# Substitutions in a minibinder against a DUF192 domain protein

The surface this binder covers on its target, a DUF192 domain-containing protein from Actinomycetota, combines an exposed strand, loops carrying aromatic and aliphatic side chains, and an arginine-rich helix. The binder has 67 residues and lays a short strand along the target's, with helices alongside.

Target sequence: MCAEAPTWHTSRVAWLVTDDKRVLASAEVADSRTARRKGLLGREHLDGAIVLTPCRWIHTIGMQFPIDVAFLDDDGTVVKTMHMKSHRIGVPVWSASLVIEAEAGAFARWGLRVGDVIEIRGDDS

Starting binder: QTLYERFVEALESGAVRVIDGDDDEEESEAARRFQELLRELNREEFLRFLAEIDPDVIEQFEEFFSQ

Modelled complex:
Amino acid sequence: MCAEAPTWHTSRVAWLVTDDKRVLASAEVADSRTARRKGLLGREHLDGAIVLTPCRWIHTIGMQFPIDVAFLDDDGTVVKTMHMKSHRIGVPVWSASLVIEAEAGAFARWGLRVGDVIEIRGDDS
Amino acid sequence: QTLYERFVEALESGAVRVIDGDDDEEESEAARRFQELLRELNREEFLRFLAEIDPDVIEQFEEFFSQ
């Protein structure tokens, strides 16, 4: 009956996993411009995380709540974190290849720190 | 008014601020230097910078700053 759909319905669900195999949170993977804007815009909170890839620069212009931001390099190492209120422009992190965003305070709850190695484990890896 | 003019105006008024770490911390040297760099770009340099660092951001800013 059903022809295979060529439409990309990538898994937008992933898991943030440390190299010692602890699961920190679920994550949405935002790999299109529309998904990134829509996913954050209009929200009053965020459960879990959003992964932006590729990404090395973050702004919070137009956002409704503060966020925690982690910049990861190609090895999955957290090279920098920021706590950002709305209407901010971050300094670019040129060594980063992806960004993890979460509600403010989430990284402290998860124990995520600079130097940690985080795997983004999902179906479209 | 162009996107560039609205963006510079937001930086000048403090409606948008540059940060390099935790928002509640003292302004870092890197944040101050980046903000000054942004303020010194002309319109073409500004658009080239945005296109190079994240081509998606031009549309985001155009939509936000259009009003």

Every structure and outcome here is a computer prediction, and none is a laboratory measurement. Each trial modifies the best design so far, called the template, and is compared with it. All substitutions are in the binder.

## Trial 1: I53L

Next to the starting design, the I53L variant is predicted to bind better. Both side chains sit in helix 3 and pack against target W57, P92 and W94. The partners are unchanged, so leucine's different branching may simply fit this hydrophobic patch more comfortably. I53L joins the template.

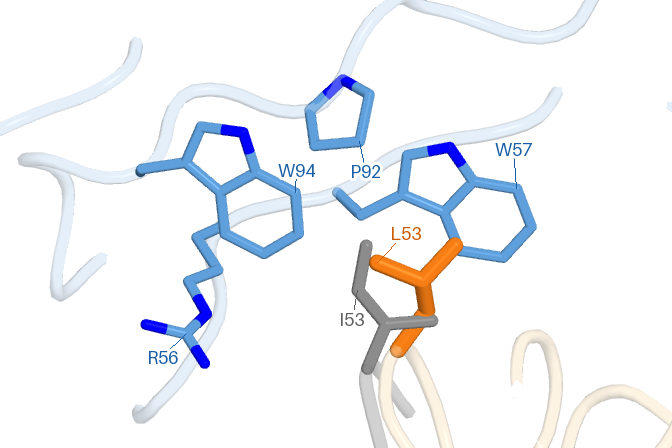
I53L beside target W57, P92 and W94, with the old side chain gray, the new one orange and target residues blue. Each close-up shows one of several predicted models, with close polar atoms joined by dashes; the text goes by what most predictions agree on, which may be fewer bonds.

## Trial 2: R17L/V18A

R17L/V18A falls in the affinity-reducing class, with a large predicted loss. In the template's strand, R17 makes backbone hydrogen bonds with target H87 and I89 and packs against target R88, while V18 grazes target I89 and V91. The variant has no reliable bound structure. Disturbed strand pairing is plausible, but this trial cannot separate the two substitutions.

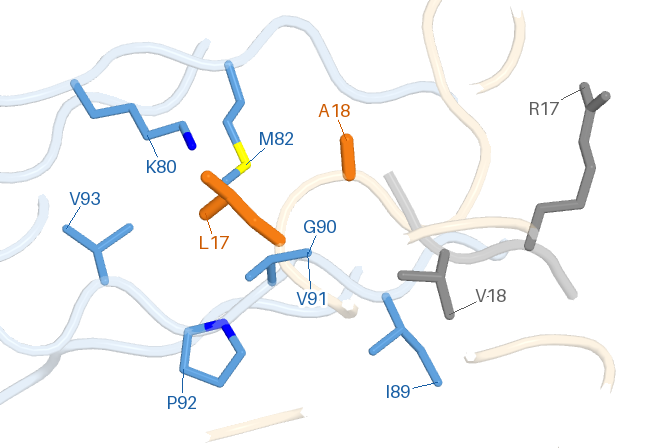
R17L/V18A laid onto the template's pose, near target M82, I89 and V91.

## Trial 3: I19F/L53N

Here I19F/L53N sharply lowers predicted binding. F19 keeps the strand's backbone bonds and reaches beyond target M84 and R88 to M82 and H83, but the binder's following loop loses its salt bridge to target K80. N53 hydrogen-bonds to target R56 and gives up target P92. Either a bulky ring on the strand or a polar amide on the hydrophobic patch could be responsible.

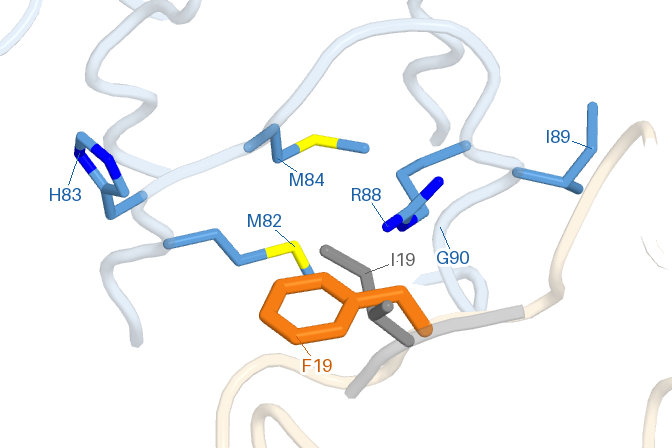
I19F with target M82, H83, M84 and R88.

## Trial 4: R43D/D56G

The modelled effect of R43D/D56G on target engagement is an improvement. Position 43 in helix 3 has no persistent target contact in either form. At the start of helix 4, D56 forms a salt bridge with target R33, whereas G56 makes a backbone hydrogen bond to target T34.

Binder V57 also gains contact with target H59, and binder F61 with target I89. Removing the side chain may let the helix settle closer, although R43D could contribute indirectly. Both substitutions are carried forward.

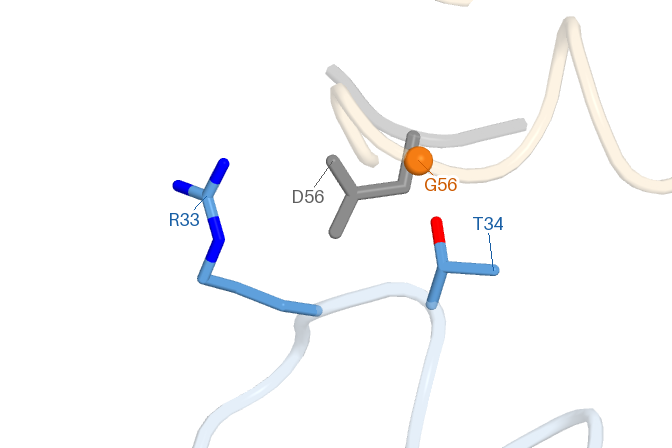
D56G with target R33 and T34.

## Trial 5: P55G

With P55G, the binder appears to bind less tightly in the prediction. P55, in the loop before helix 4, makes no lasting target contact. Glycine adds a backbone hydrogen bond to target R33, and binder E59 and Q60 gain interactions with target R37. Those gains do not explain the loss; proline's rigidity may help position the helix.

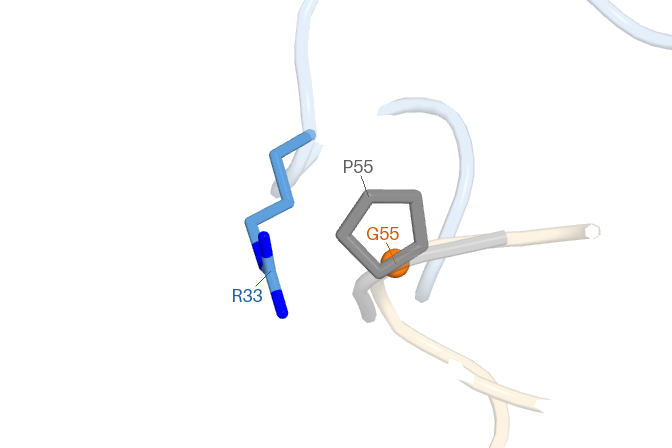
P55G near target R33.

## Trial 6: V16S

Compared with the template, V16S is predicted to bind far worse. V16, just before the binder's strand, rests against target I61 and H87. With serine, no dependable complex emerges. A small polar side chain probably cannot replace valine's hydrophobic packing at the entrance to the strand.

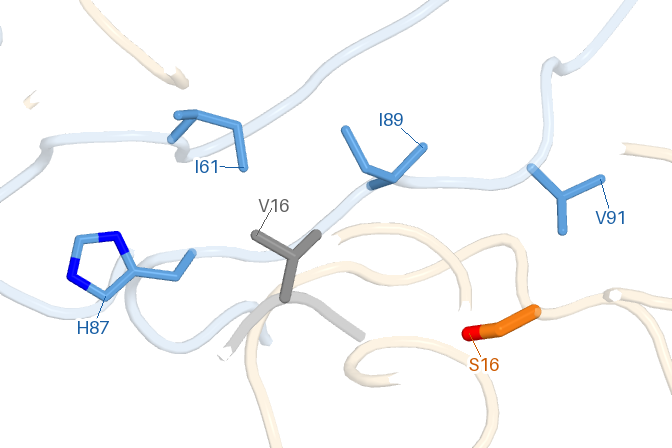
V16S laid onto the template's pose, near target I61, H87 and I89.

## Trial 7: V57I/Q60E

V57I/Q60E is predicted to be affinity-reducing. In helix 4, I57 retains valine's contacts with target W57 and H59. E60 keeps glutamine's hydrogen bond to target H59 and contact with R37, but leaves target T34. Binder F61 also loses target I89. Added bulk or added charge may shift the helix, and neither is tested alone.

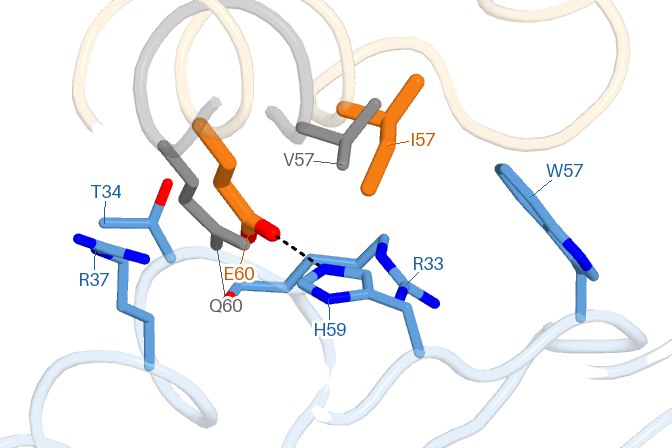
V57I/Q60E with target T34, R37, W57 and H59.

## Trial 8: A15R/P55G

A15R/P55G lowers computed binding. Loop position 15 only brushes target H87 as either alanine or arginine, and G55 has no stable target contact. Binder E59 and Q60 again gain interactions with target R37. Since P55G is unfavorable alone, it is the likelier cause.

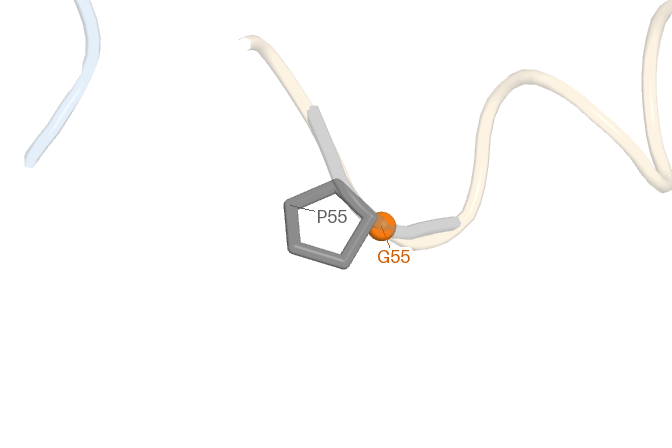
P55G, with no target residue close enough to draw.

## Trial 9: A15R/D24E

Predicted target engagement with A15R/D24E is comparable to the template's. R15 still only skims target H87. In the loop after the binder's strand, E24 forms a salt bridge with target K85 that the template's D24 lacks. An exposed ion pair may gain little because it competes with water. The template stays as it is.

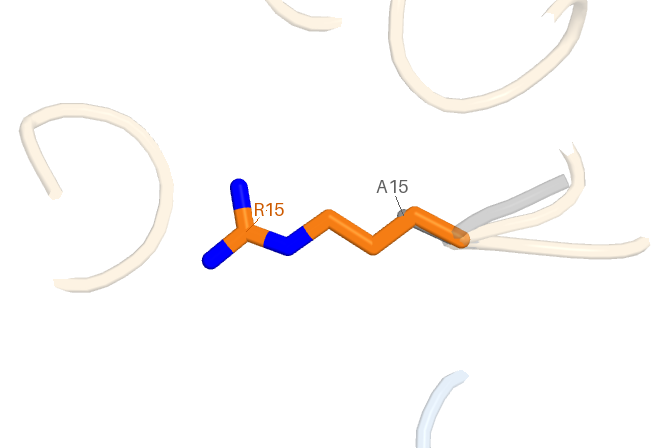
A15R, with no target residue close enough to draw.

## Trial 10: V8A/P55G

With V8A/P55G, the binder is expected to hold the target less tightly. Position 8 in helix 1 makes no regular target contact before or after, and G55 only grazes target R33. Binder F34 gains packing against target I89. A contribution from V8A remains possible, but every variant with G55 so far fares worse, consistent with a structural role for proline.

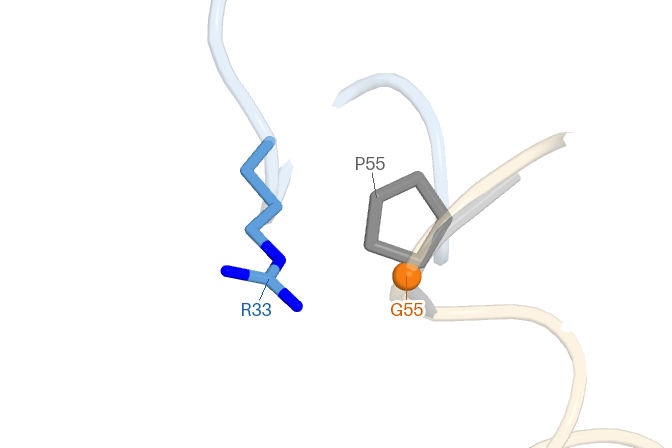
P55G in the V8A/P55G variant, near target R33.

## Trial 11: E29P

The E29P variant is predicted to bind about as well as the template. Neither side chain at this helix 2 position makes sustained contact with the target. Proline often disrupts helices, but may be tolerated here because the site is outside the interface. It is not carried forward.

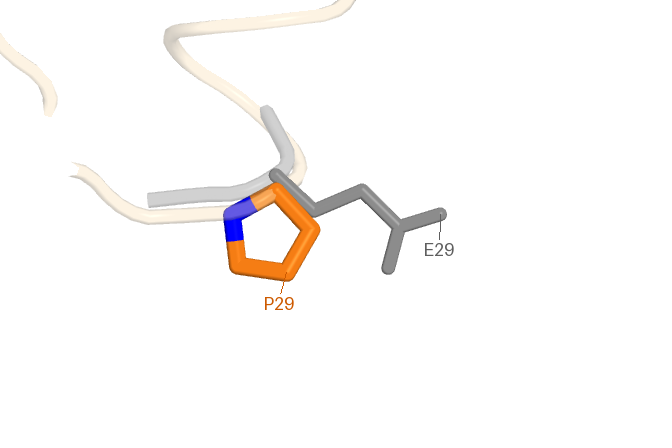
E29P, with no target residue close enough to draw.

## Trial 12: D20E/G21V

D20E/G21V is classed as strongly affinity-reducing in the prediction. Just after the binder's strand, D20 forms a salt bridge and a backbone hydrogen bond with target K80 and packs against target V91. G21 lightly touches target T81, M82 and H83. The variant cannot be placed with confidence. Valine may obstruct a turn that needs glycine's flexibility, though the longer E20 could also be at fault.

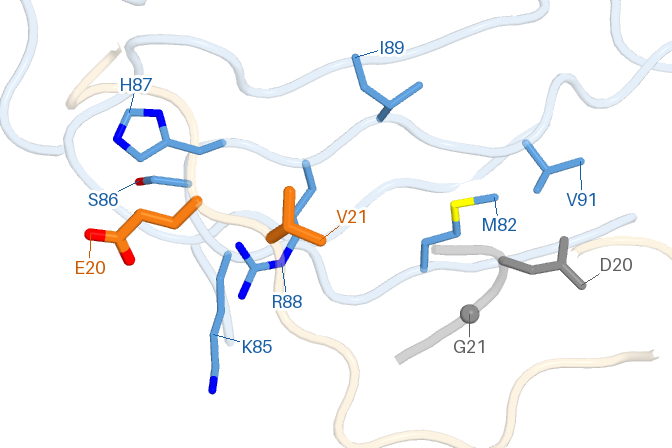
D20E/G21V laid onto the template's pose, near target M82, K85 and R88.

## Trial 13: R17L

On its own, R17L greatly lowers predicted binding. Leucine keeps the backbone pairing with target I89 but loses that with H87, and packs against target I89 in place of R88. Nearby contacts rearrange, with binder F7 moving from target I89 to I61 and binder V16 leaving I61. This suggests a displaced strand, and R17L could account for much of the loss in trial 2.

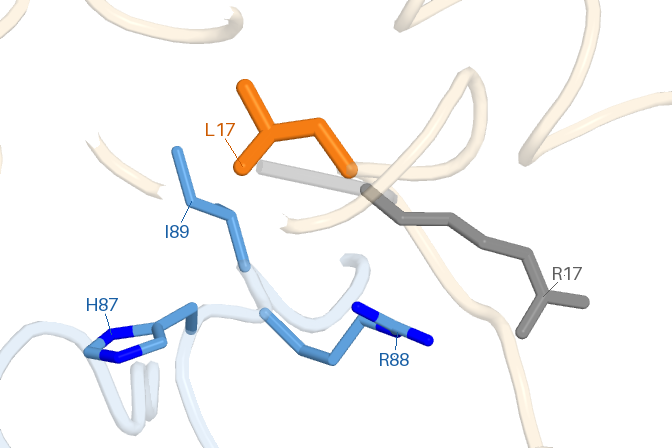
R17L with target H87, R88 and I89.

## Trial 14: D23R

D23R leaves modelled target engagement about level with the template. Loop residue D23 hydrogen-bonds to the backbone of target H83 and K85 and forms a salt bridge with target R88. R23 keeps no consistent contact, and binder D20 loses its backbone bond to target K80. The contacts do not explain the unchanged outcome, though these loop interactions may contribute little overall. The template keeps D23.

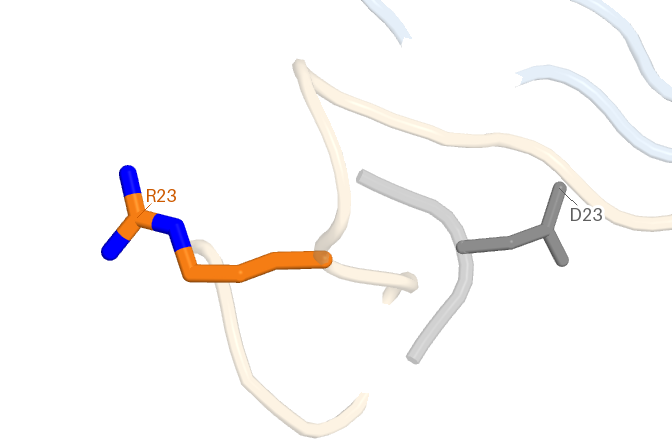
D23R with the template laid onto the new pose and no target residue close enough to draw.

## Trial 15: F65V

With F65V, the binder is predicted to bind much less tightly. F65, near the end of helix 4, packs against target I61. Valine no longer reaches it, and binder F64 loses contact with target G62. The large ring probably helps seat this end of the helix on the target's loop.

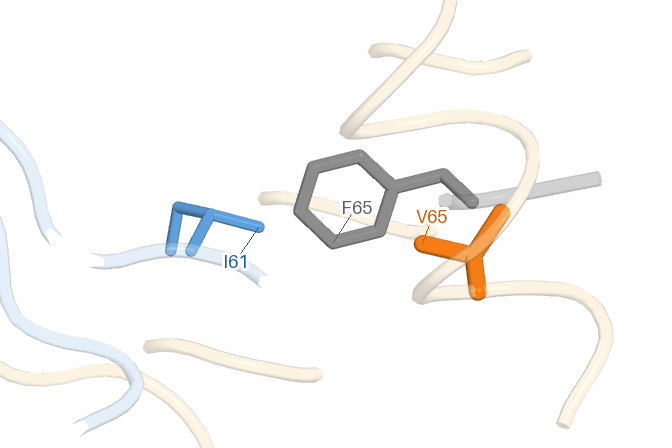
F65V near target I61.

## Trial 16: R17Q

Set against the template, R17Q is predicted to bind about equally well. Glutamine preserves the backbone bonds to target H87 and I89 and the packing against target R88. It also removes a positive charge beside that arginine, with no evident net benefit. The position seems to need no charge, but the template retains R17.

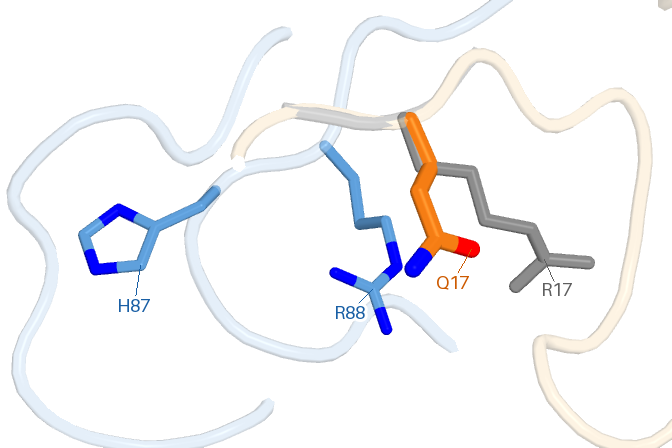
R17Q with target H87 and R88.

## Trial 17: R17I

R17I comes out as affinity-reducing in the model. Isoleucine keeps arginine's backbone bonds to target H87 and I89 and still packs against target R88, so the contacts offer no explanation. Together with the leucine and glutamine results, this suggests that a flexible side chain with a polar tip suits the site better than a branched hydrophobic one.

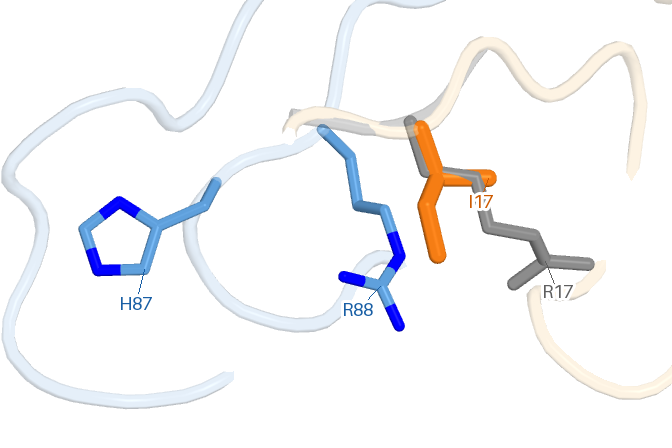
R17I with target H87 and R88.

## Trial 18: A15G/R17S

Here A15G/R17S lowers predicted binding by a wide margin. G15 only brushes target H87 and R88. S17 keeps the backbone pairing but no longer packs against target R88, and binder V57 loses target H59. Serine may be too short despite being polar, or glycine may loosen the approach to the strand.

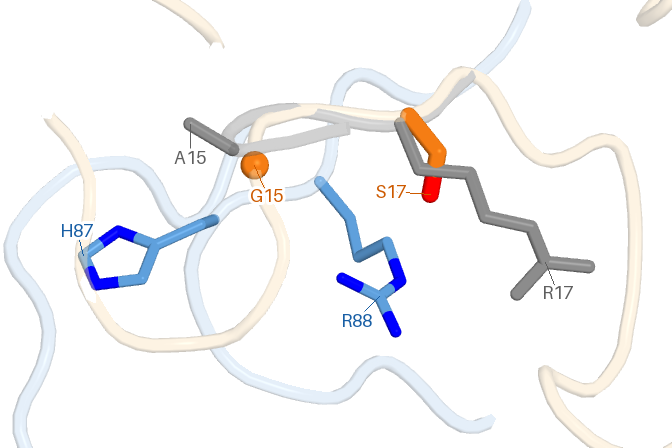
A15G/R17S with target H87 and R88.

## Trial 19: E59S

The computed effect of E59S on target engagement is about neutral. Neither glutamate nor serine at this helix 4 position holds a steady target contact. The salt bridge that E59 makes with target R37 in some other variants is absent from the template, so there is probably little to lose. E59S is not kept.

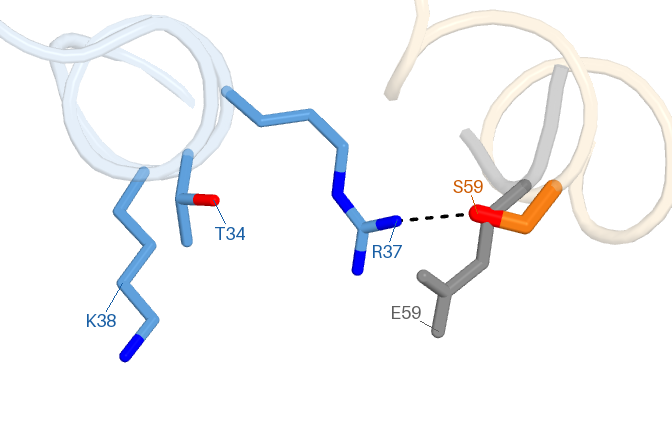
E59S near target T34, R37 and K38.

## The resulting design

The best design overall is R43D/I53L/D56G, from trial 4. It is predicted to bind far better than the starting design, with a confidently modelled interface.

Final binder: QTLYERFVEALESGAVRVIDGDDDEEESEAARRFQELLRELNDEEFLRFLAELDPGVIEQFEEFFSQ

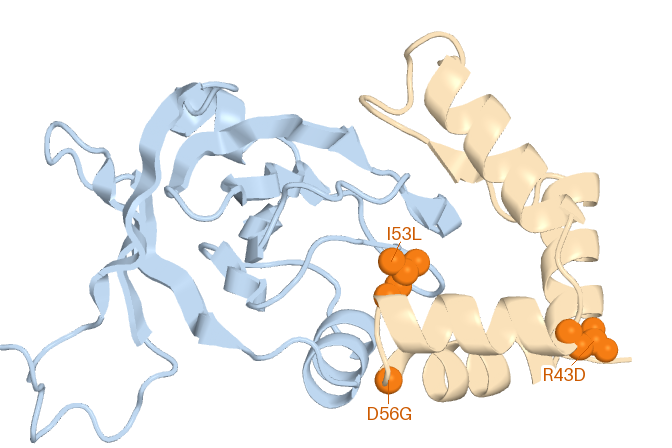
The final complex, with the target pale blue, the binder pale orange and side chains that differ from the start as orange spheres.

## What this target wants from a binder

The predictions favor a binder strand whose positions 17 and 19 pair with the backbone of target H87, I89 and V91. Binder V16 supplies hydrophobic packing at its entrance. Position 17 does best with a long, polar-tipped side chain, arginine or glutamine, lying against target R88. Keeping binder I19, D20 and G21 is prudent, although each was changed only alongside another substitution.

On the helical side, the predictions favor binder L53 against target W57 and W94, and the large ring of F65 against target I61, beside binder F61 and F64. Binder P55 followed by G56, the latter introduced with R43D, appears to position helix 4 well, with binder V57 and Q60 meeting target H59.

The predictions argue against serine at binder position 16, leucine or isoleucine at 17, glycine at 55 and valine at 65. Binder positions 23, 24, 29 and 59 tolerate the changes tried. Extra salt bridges at the rim bring no clear predicted gain, so strand pairing and close hydrophobic packing deserve priority.